User: How does my starting nanobody sit on its target, an endonuclease from Candidatus Roizmanbacteria, or possibly one domain of it?

Target: MHYFYILRCSGNSLYCGQTTSIGRRIKEHNEDPKKSARYTWGRRPVRLVYFEEYKTLSDVLKRELEVKSWTKKKKELLVESWKAGKK

Starting nanobody: QVQLQESGGGLVAAGGSLRLSCAASGNFRRIAYTGWYRQAPGKERELVASIYYFGITYYADSVKGRFTISRDNAKNTVYLAMASLKPEDTAVYYCAARLLERLPGGRSVPSPDPYWGQGTQVTVSS

Predicted complex (target, then binder):
Amino acid sequence: MHYFYILRCSGNSLYCGQTTSIGRRIKEHNEDPKKSARYTWGRRPVRLVYFEEYKTLSDVLKRELEVKSWTKKKKELLVESWKAGKK
Amino acid sequence: QVQLQESGGGLVAAGGSLRLSCAASGNFRRIAYTGWYRQAPGKERELVASIYYFGITYYADSVKGRFTISRDNAKNTVYLAMASLKPEDTAVYYCAARLLERLPGGRSVPSPDPYWGQGTQVTVSS
């Protein structure tokens, strides 16, 4: 399985990515300077705030490119619509 | 559809421990994640802890180090082990879950609305 994901960074910004393992990737972002992203390393801790599961790499890459082109406001709306604990 | 039933609440002295259970039943393929929330009188409901099906957990700062969330997949049950309880932990505790919904084209997403349990009261006496 392939995952599209959105992280909340410590400065309240969002980071979008894709991976085959969300658990491993989040740990890498927070704990491994070699495997983290430059953006997230400087803005630790980061936490998962949204994800989608895909069967193919092609489809998850298309989704990643699509969401990366969005404004922050549009990304925030996506995150908010699925936020745990909100009524 | 899923029904969530909390259990394990009650009255406990400060410094004590309780273990809450959130049992899921019904017709579903997979729960994307489960969260424990609490609401004290006159306050807004707040997230206490959550667990995703791929094993990631999160805790509110106010409970970090005292509470542990865990999952038993065979029983479709999520637990909240609460230790070193304080009077400030007094609240109705709710579990909520989002299902992982399969869409056309091999895509799956968390359901847009969570399913809520009915709540279980936790009272911590000083």
């Amino acid at each position: 399985m392939h995952y599209f994901y959105i992280l909340r960074c410590s400065g309240n910004s969002l980071y979008c990515g894709q991976t085959t393992s969300i658990g491993r990737r989040i740990k890498e972002h927070n704990e491994d300077p070699k495997k983290s992203a430059r953006y997230t390393w400087g803005r630790r801790p980061v936490r998962l705030v949204y994800f989608e599961e895909y069967k193919t790499l092609s489809d998850v890459l298309k989704r990643e490119l699509e969401v990366k082109s969005w404004t922050k406001k549009k990304k925030e709306l996506l995150v908010e619509s699925w936020k745990a604990g909100k009524k | 559809q899923v029904q969530l039933q909390e259990s394990g609440g009650g009255l406990v002295a400060a410094g004590g421990s309780l273990r809450l259970s959130c049992a899921a039943s019904g017709n579903f393929r997979r729960i994307a994640y489960t969260g424990w929330y609490r609401q004290a009188p006159g306050k807004e409901r707040e997230l206490v802890a959550s667990i995703y099906y791929f094993g990631i957990t999160y805790y509110a700062d106010s409970v970090k180090g005292r509470f542990t969330i865990s999952r038993d997949n065979a029983k479709n049950t999520v637990y909240l082990a609460m230790a070193s309880l304080k009077p400030e932990d007094t609240a109705v505790y709710y579990c909520a879950a989002r299902l992982l919904e399969r869409l056309p084209g091999g895509r799956s997403v968390p359901s847009p609305d969570p399913y809520w349990g009915q709540g279980t009261q936790v009272t911590v006496s000083s």

Expert: All structures and binding effects here are computed, not measured. Numbering is sequential along each chain, with no antibody scheme.

The nanobody covers a target strand carrying Phe51, which binder Tyr52, Tyr53 and Phe54 of CDR2 and Leu100 and Pro110 of CDR3 surround. Binder Ser108 and Gly106 make backbone-to-backbone hydrogen bonds with target Glu53 and Lys55, respectively. In CDR1, Arg30 forms a salt bridge with target Glu53. Binder Tyr33 and Arg98 hydrogen-bond to the backbone of a target loop at Trp82.

User: What does Y52W/R107Y do?

Expert: Predicted binding is weaker, so the starting design remains the parent. Binder Trp52 keeps target Leu48 and Phe51 and adds Val49. In CDR3, Tyr107 still rests on target Tyr54 and removes a positive charge near target Arg63. Both changes look harmless, so the contacts don't explain the loss.

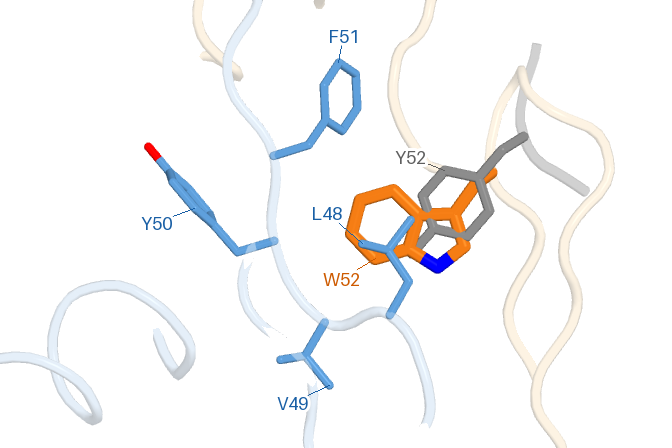
Y52W beside target Leu48, Val49 and Phe51, with the old side chain gray, the new one orange and target residues blue. Each close-up shows one of several predicted models, with close polar atoms joined by dashes; some don't hold up in repeat predictions, and the text doesn't count them.

User: And Y33I/Y58P?

Expert: This candidate is superior by the score and becomes the parent. Binder Ile33 trades the tyrosine's hydrogen bond and contact with target Ala84 for packing against target Phe51 and Trp82. In CDR2, Pro58 lets go of target Arg47, while Phe54 gains target Tyr3. The binder's Arg30 salt bridge and Gly106 backbone bond disappear. A branched hydrocarbon plausibly suits the two target rings, though neither change is tested alone.

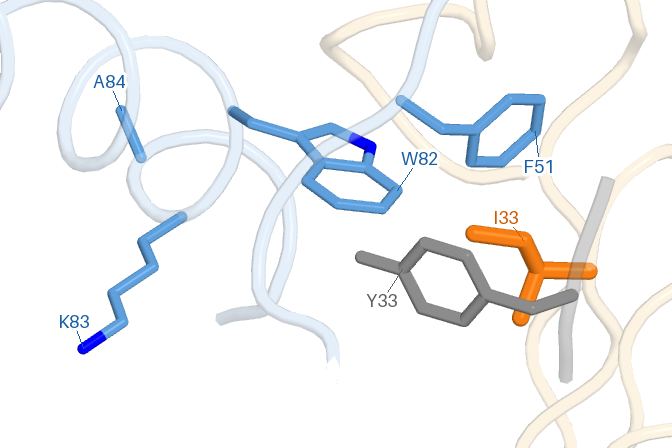
Y33I with target Phe51, Trp82 and Ala84.

User: How does A32M/I56M/S108H/P112L compare with that parent?

Expert: Predicted binding is about the same, and the parent stays. Binder Met32 packs more fully against target Phe51, and Met56 shifts from target Ile22 and Gly23 to Ile26 and Leu48. Binder His108 adds a hydrogen bond to target Glu53, while Leu112 exchanges a backbone bond with target Gly85 for contact with Trp82. Losses may offset the gains, since binder Phe54 leaves target Tyr3 and Leu48.

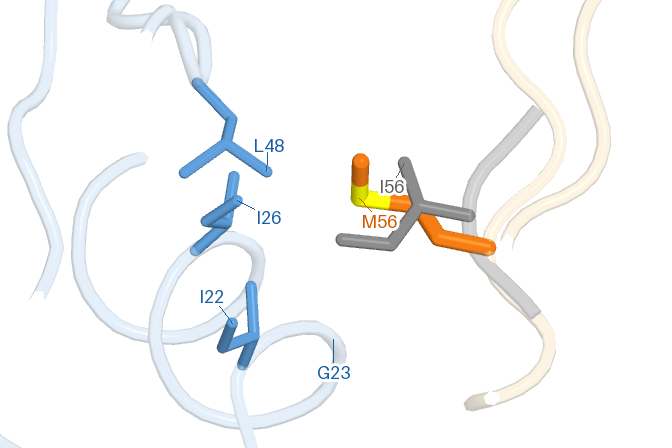
I56M among target Ile22, Gly23, Ile26 and Leu48.

User: What about I56V/R98N?

Expert: It is level with the parent by the score and isn't kept. The shorter binder Val56 only grazes the target helix at Ile22, Gly23 and Ile26. Binder Asn98 loses the arginine's hold on target Trp82 and Gly85. The binder's Arg30 salt bridge returns, perhaps compensating.

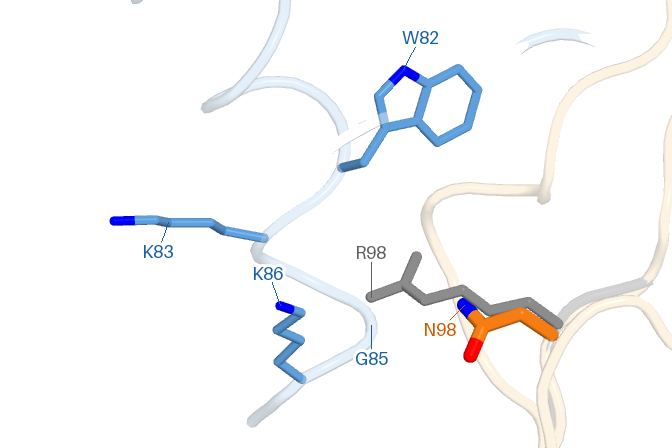
R98N near target Trp82, Lys83 and Gly85.

User: And R98N alone?

Expert: Predicted binding is essentially unchanged, so the parent stands. Binder Asn98 merely brushes target Ala84, and the Arg30 salt bridge again returns. The arginine's hydrogen bonds to the target loop seem dispensable, perhaps because fixing a long, flexible side chain has its own cost.

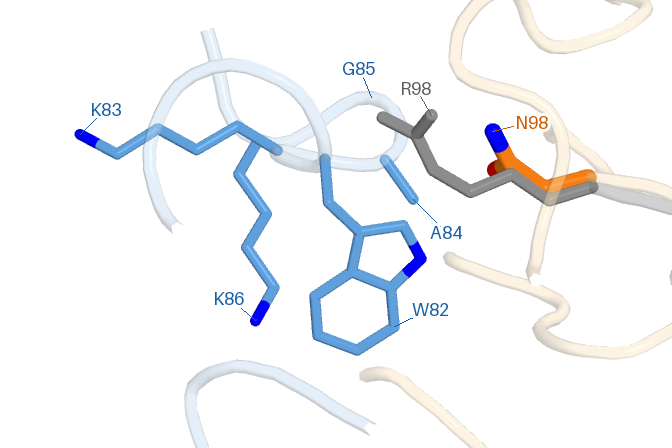
R98N with target Trp82, Ala84 and Gly85.

User: What happens with Y52W/Y53S/I56V/R98N?

Expert: Predicted binding is far weaker, and the candidate is dropped. Because I56V/R98N is neutral, suspicion falls on the other two changes. Binder Ser53 loses the tyrosine's hydrogen bond to target Glu53 and most of its contact with Phe51. Binder Trp52 keeps the old contacts and adds target Val49. The missing ring at 53 is a likely cause, but the bulk at 52 may contribute.

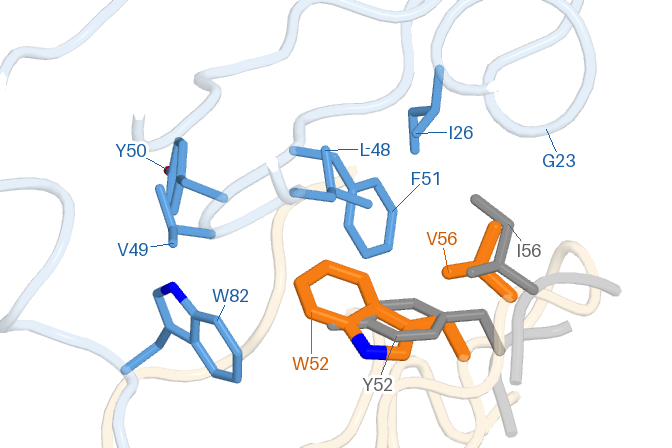
Y52W and I56V with target Ile26, Leu48, Val49, Phe51 and Trp82.

User: How does Y52V/I56L/R107K/V109H fare?

Expert: It is inferior by the score and is set aside. Binder Val52 retains target Phe51 but loses Leu48 and Trp82. Binder Leu56 moves onto target Ile26 and Leu48, as Phe54 loses the latter. In CDR3, Lys107 preserves the parent's salt bridge to target Glu52, and His109 adds target Trp82. Reduced aromatic packing from CDR2 may be the cost.

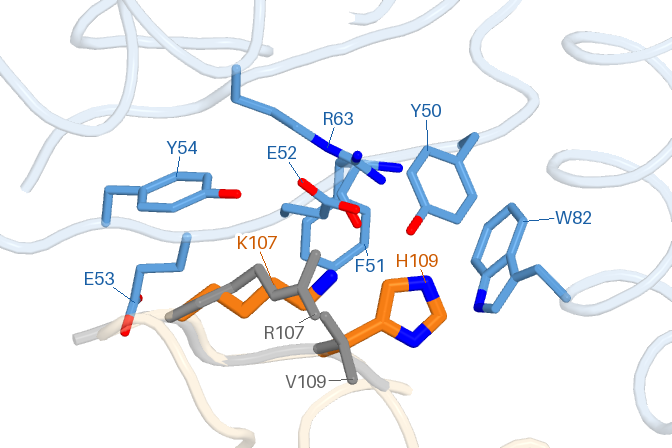
R107K and V109H near target Glu52, Tyr54, Arg63 and Trp82.

User: What comes of A32Y/F54L/P110N/P114H?

Expert: Predicted binding is much weaker, so the parent stays. In the parent, binder Ala32, Phe54 and Pro110 all lie by target Phe51, and Pro114 meets target Gly85. The candidate cannot be placed reliably, so its contacts are unknown. Altering size and polarity at several points around Phe51 may spoil the fit.

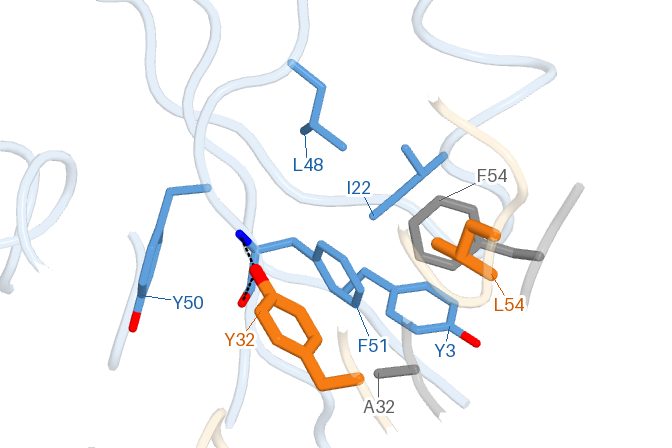
F54L and A32Y with target Tyr3, Ile22, Leu48 and Phe51.

User: And F54Y/R98G/G106I/V109L?

Expert: By the score it is far inferior, and it is discarded. Again there is no dependable binding arrangement to inspect. Binder Tyr54 would bring a hydroxyl toward the largely nonpolar patch of target Tyr3, Ile22, Leu48 and Phe51, while adding and removing glycines could reshape CDR3. Neither explanation is isolated.

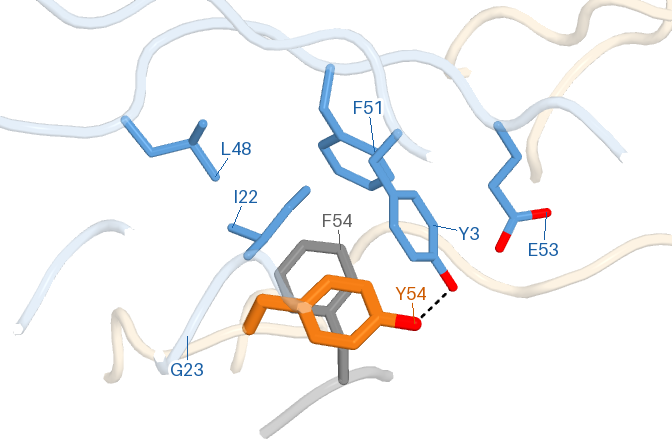
F54Y among target Tyr3, Ile22, Leu48 and Phe51.

User: What does I56V do by itself?

Expert: Predicted binding hardly moves, and the parent is retained. Binder Val56 touches target Ile26 instead of Ile22 and Gly23, apparently an even trade along the same helix.

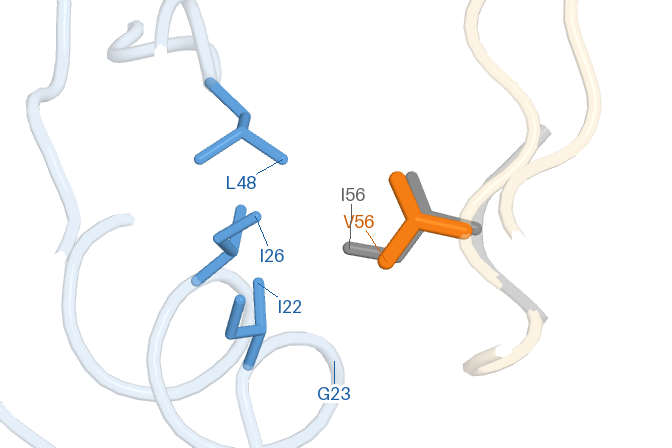
I56V beside target Ile22, Gly23 and Ile26.

User: How about R98T/R102F/G106M/R107L?

Expert: This gives far weaker predicted binding and isn't carried forward. Binder Met106 and Leu107 make new contacts along the target strand, but the salt bridge to target Glu52 is gone. Binder Thr98 scarcely reaches target Trp82, Phe102 finds no lasting partner, and Phe54 loses target Tyr3. Hydrophobic groups may be poor substitutes for charge beside the target's glutamates.

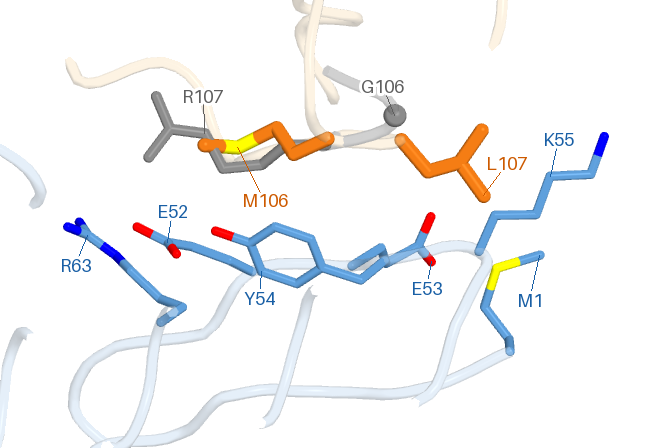
R107L and G106M with target Met1, Glu52, Glu53 and Tyr54.

User: What about R102N?

Expert: The score shows no real difference, so the parent stays. Binder Asn102 removes a positive charge near target Lys55 without forming a stable contact. Binder Arg30 regains its salt bridge while Phe54 loses target Tyr3. Any relief of repulsion appears small or offset.

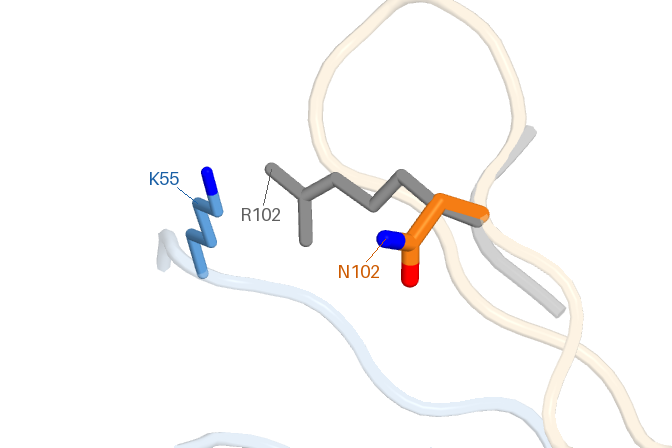
R102N near target Lys55.

User: And Y52A/R107K?

Expert: Predicted binding is much weaker, and neither change is kept. Binder Ala52 reaches none of target Leu48, Phe51 and Trp82, and binder Phe54 loses target Tyr3. Binder Lys107 stays on target Tyr54 but this time lacks the Glu52 salt bridge. A gap where the ring was is a plausible cause, alongside the lost charge pair.

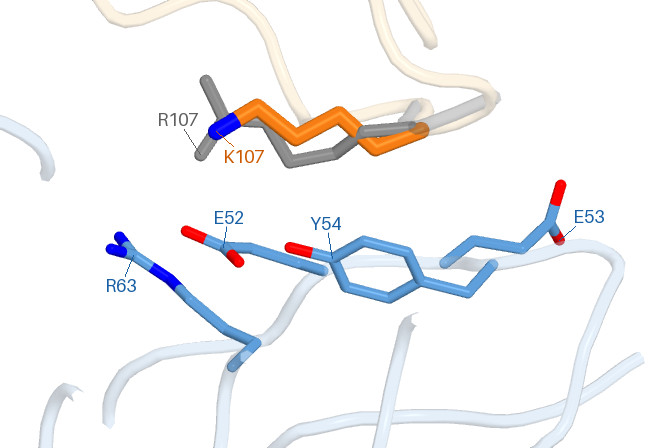
R107K with target Glu52, Tyr54 and Arg63.

User: What does F54M do?

Expert: It makes predicted binding weaker, so the parent keeps Phe54. Binder Met54 holds only target Phe51, losing Tyr3, Ile22 and Leu48. Hydrophobicity alone seems insufficient here: a broad, rigid ring spans this patch as a flexible chain does not.

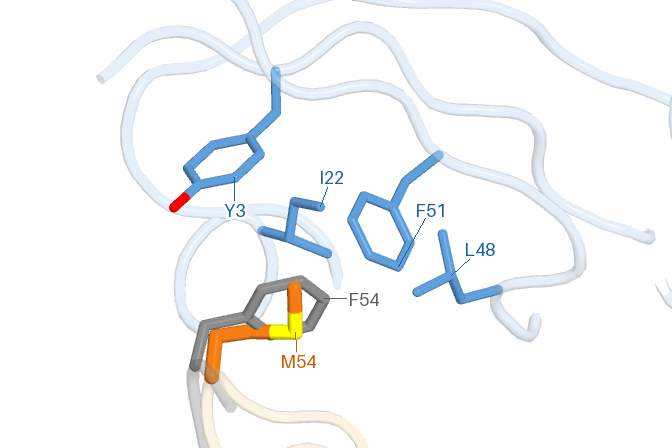
F54M with target Tyr3, Ile22, Leu48 and Phe51.

User: How does Y52F/R98N/R102P/S111R fare?

Expert: Predicted binding is stronger, making this the new parent. Binder Phe52 keeps target Leu48 and Phe51, though not Trp82. Binder Asn98 lies against Trp82 and bonds to its backbone, Arg111 just skims it, and Pro110 leaves it. Binder Pro102 removes the charge near target Lys55. Elsewhere, binder Arg30, Ala32 and Tyr53 gain contacts with target Glu53, Phe51 and Tyr3, respectively. Shedding the hydroxyl at 52 may let the aromatic cluster settle, but no change can take sole credit, and R98N alone is neutral in the previous parent.

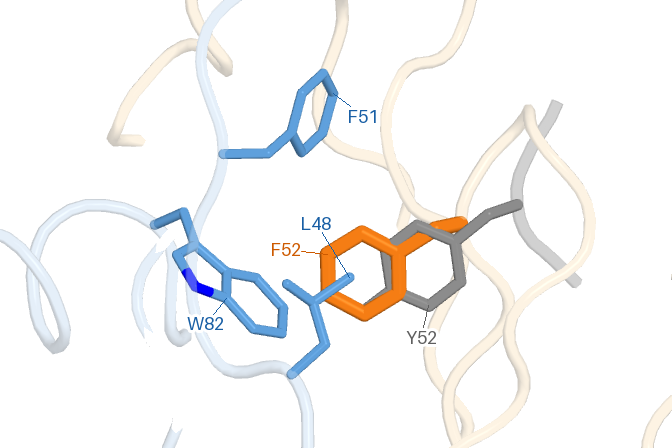
Y52F beside target Leu48, Phe51 and Trp82.

User: What does I56V do on this parent?

Expert: Here it is superior by the score and is carried forward. In this parent, binder Ile56 touches target Ile22, Gly23, Ile26 and Leu48, whereas Val56 keeps only the last two. Lost contacts don't readily explain a gain. Since the same change is neutral earlier, the smaller side chain may fit better only in these altered surroundings.

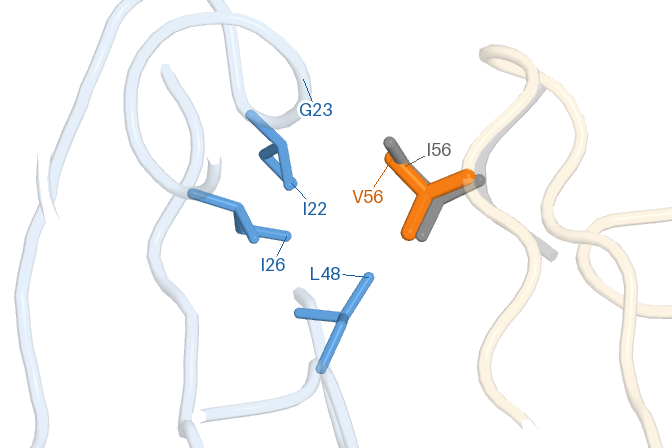
I56V among target Ile22, Gly23, Ile26 and Leu48.

User: And Y53L?

Expert: Weaker predicted binding results, and the parent keeps Tyr53. Binder Leu53 has no persistent contact, giving up hydrogen bonds to target Tyr3 and Glu53 and packing against Phe51. Binder Ile33 also slips off Phe51. This partly polar site seems to suit a ring bearing a hydroxyl.

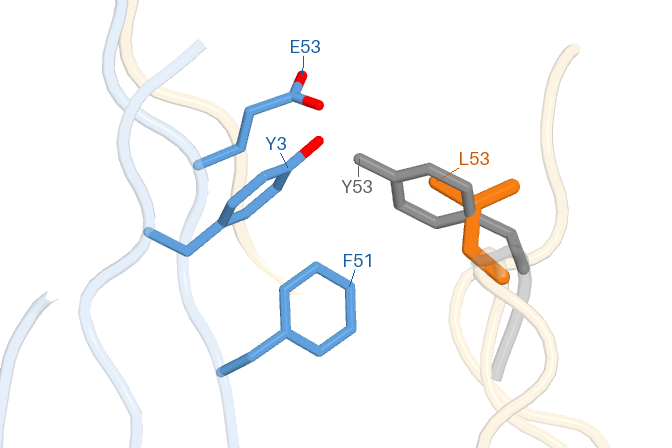
Y53L with target Tyr3, Phe51 and Glu53.

User: Which design is best overall?

Expert: The one carrying Y33I/Y52F/I56V/Y58P/R98N/R102P/S111R. Its predicted binding is far stronger than the starting design's, and its interface is modelled with confidence.

Final nanobody: QVQLQESGGGLVAAGGSLRLSCAASGNFRRIAITGWYRQAPGKERELVASIFYFGVTPYADSVKGRFTISRDNAKNTVYLAMASLKPEDTAVYYCAANLLEPLPGGRSVPRPDPYWGQGTQVTVSS

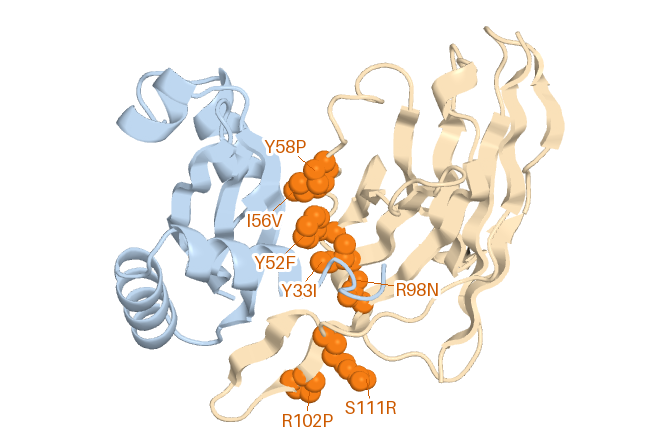
The whole final complex, with the target pale blue, the binder pale orange and side chains that differ from the start as orange spheres.

User: So what does this target want from a binder?

Expert: The predictions favor an aromatic cluster around target Phe51. That means binder Phe52 against target Leu48, Tyr53 hydrogen-bonding to target Tyr3 and Glu53, and Phe54 spanning target Tyr3, Ile22 and Leu48. Single changes support the choices at 53 and 54 most directly. Beside them, compact hydrophobic side chains are favored: binder Ile33 bridging target Phe51 and Trp82, and, depending on context, Val56 against target Ile26 and Leu48.

Polar contacts border this core. Binder Arg30 and Arg107 pair with target Glu53 and Glu52, while the backbone of binder Ser108 and Gly106 bonds to that of target Glu53 and Lys55. Binder positions 98 and 102 do not appear to need arginine.

The predictions disfavor replacing the rings at binder 53 and 54. Candidates with tryptophan or a small residue at 52, or without Arg107, also fare worse, although those changes always come with others. Extra contacts alone are no guarantee of stronger predicted binding.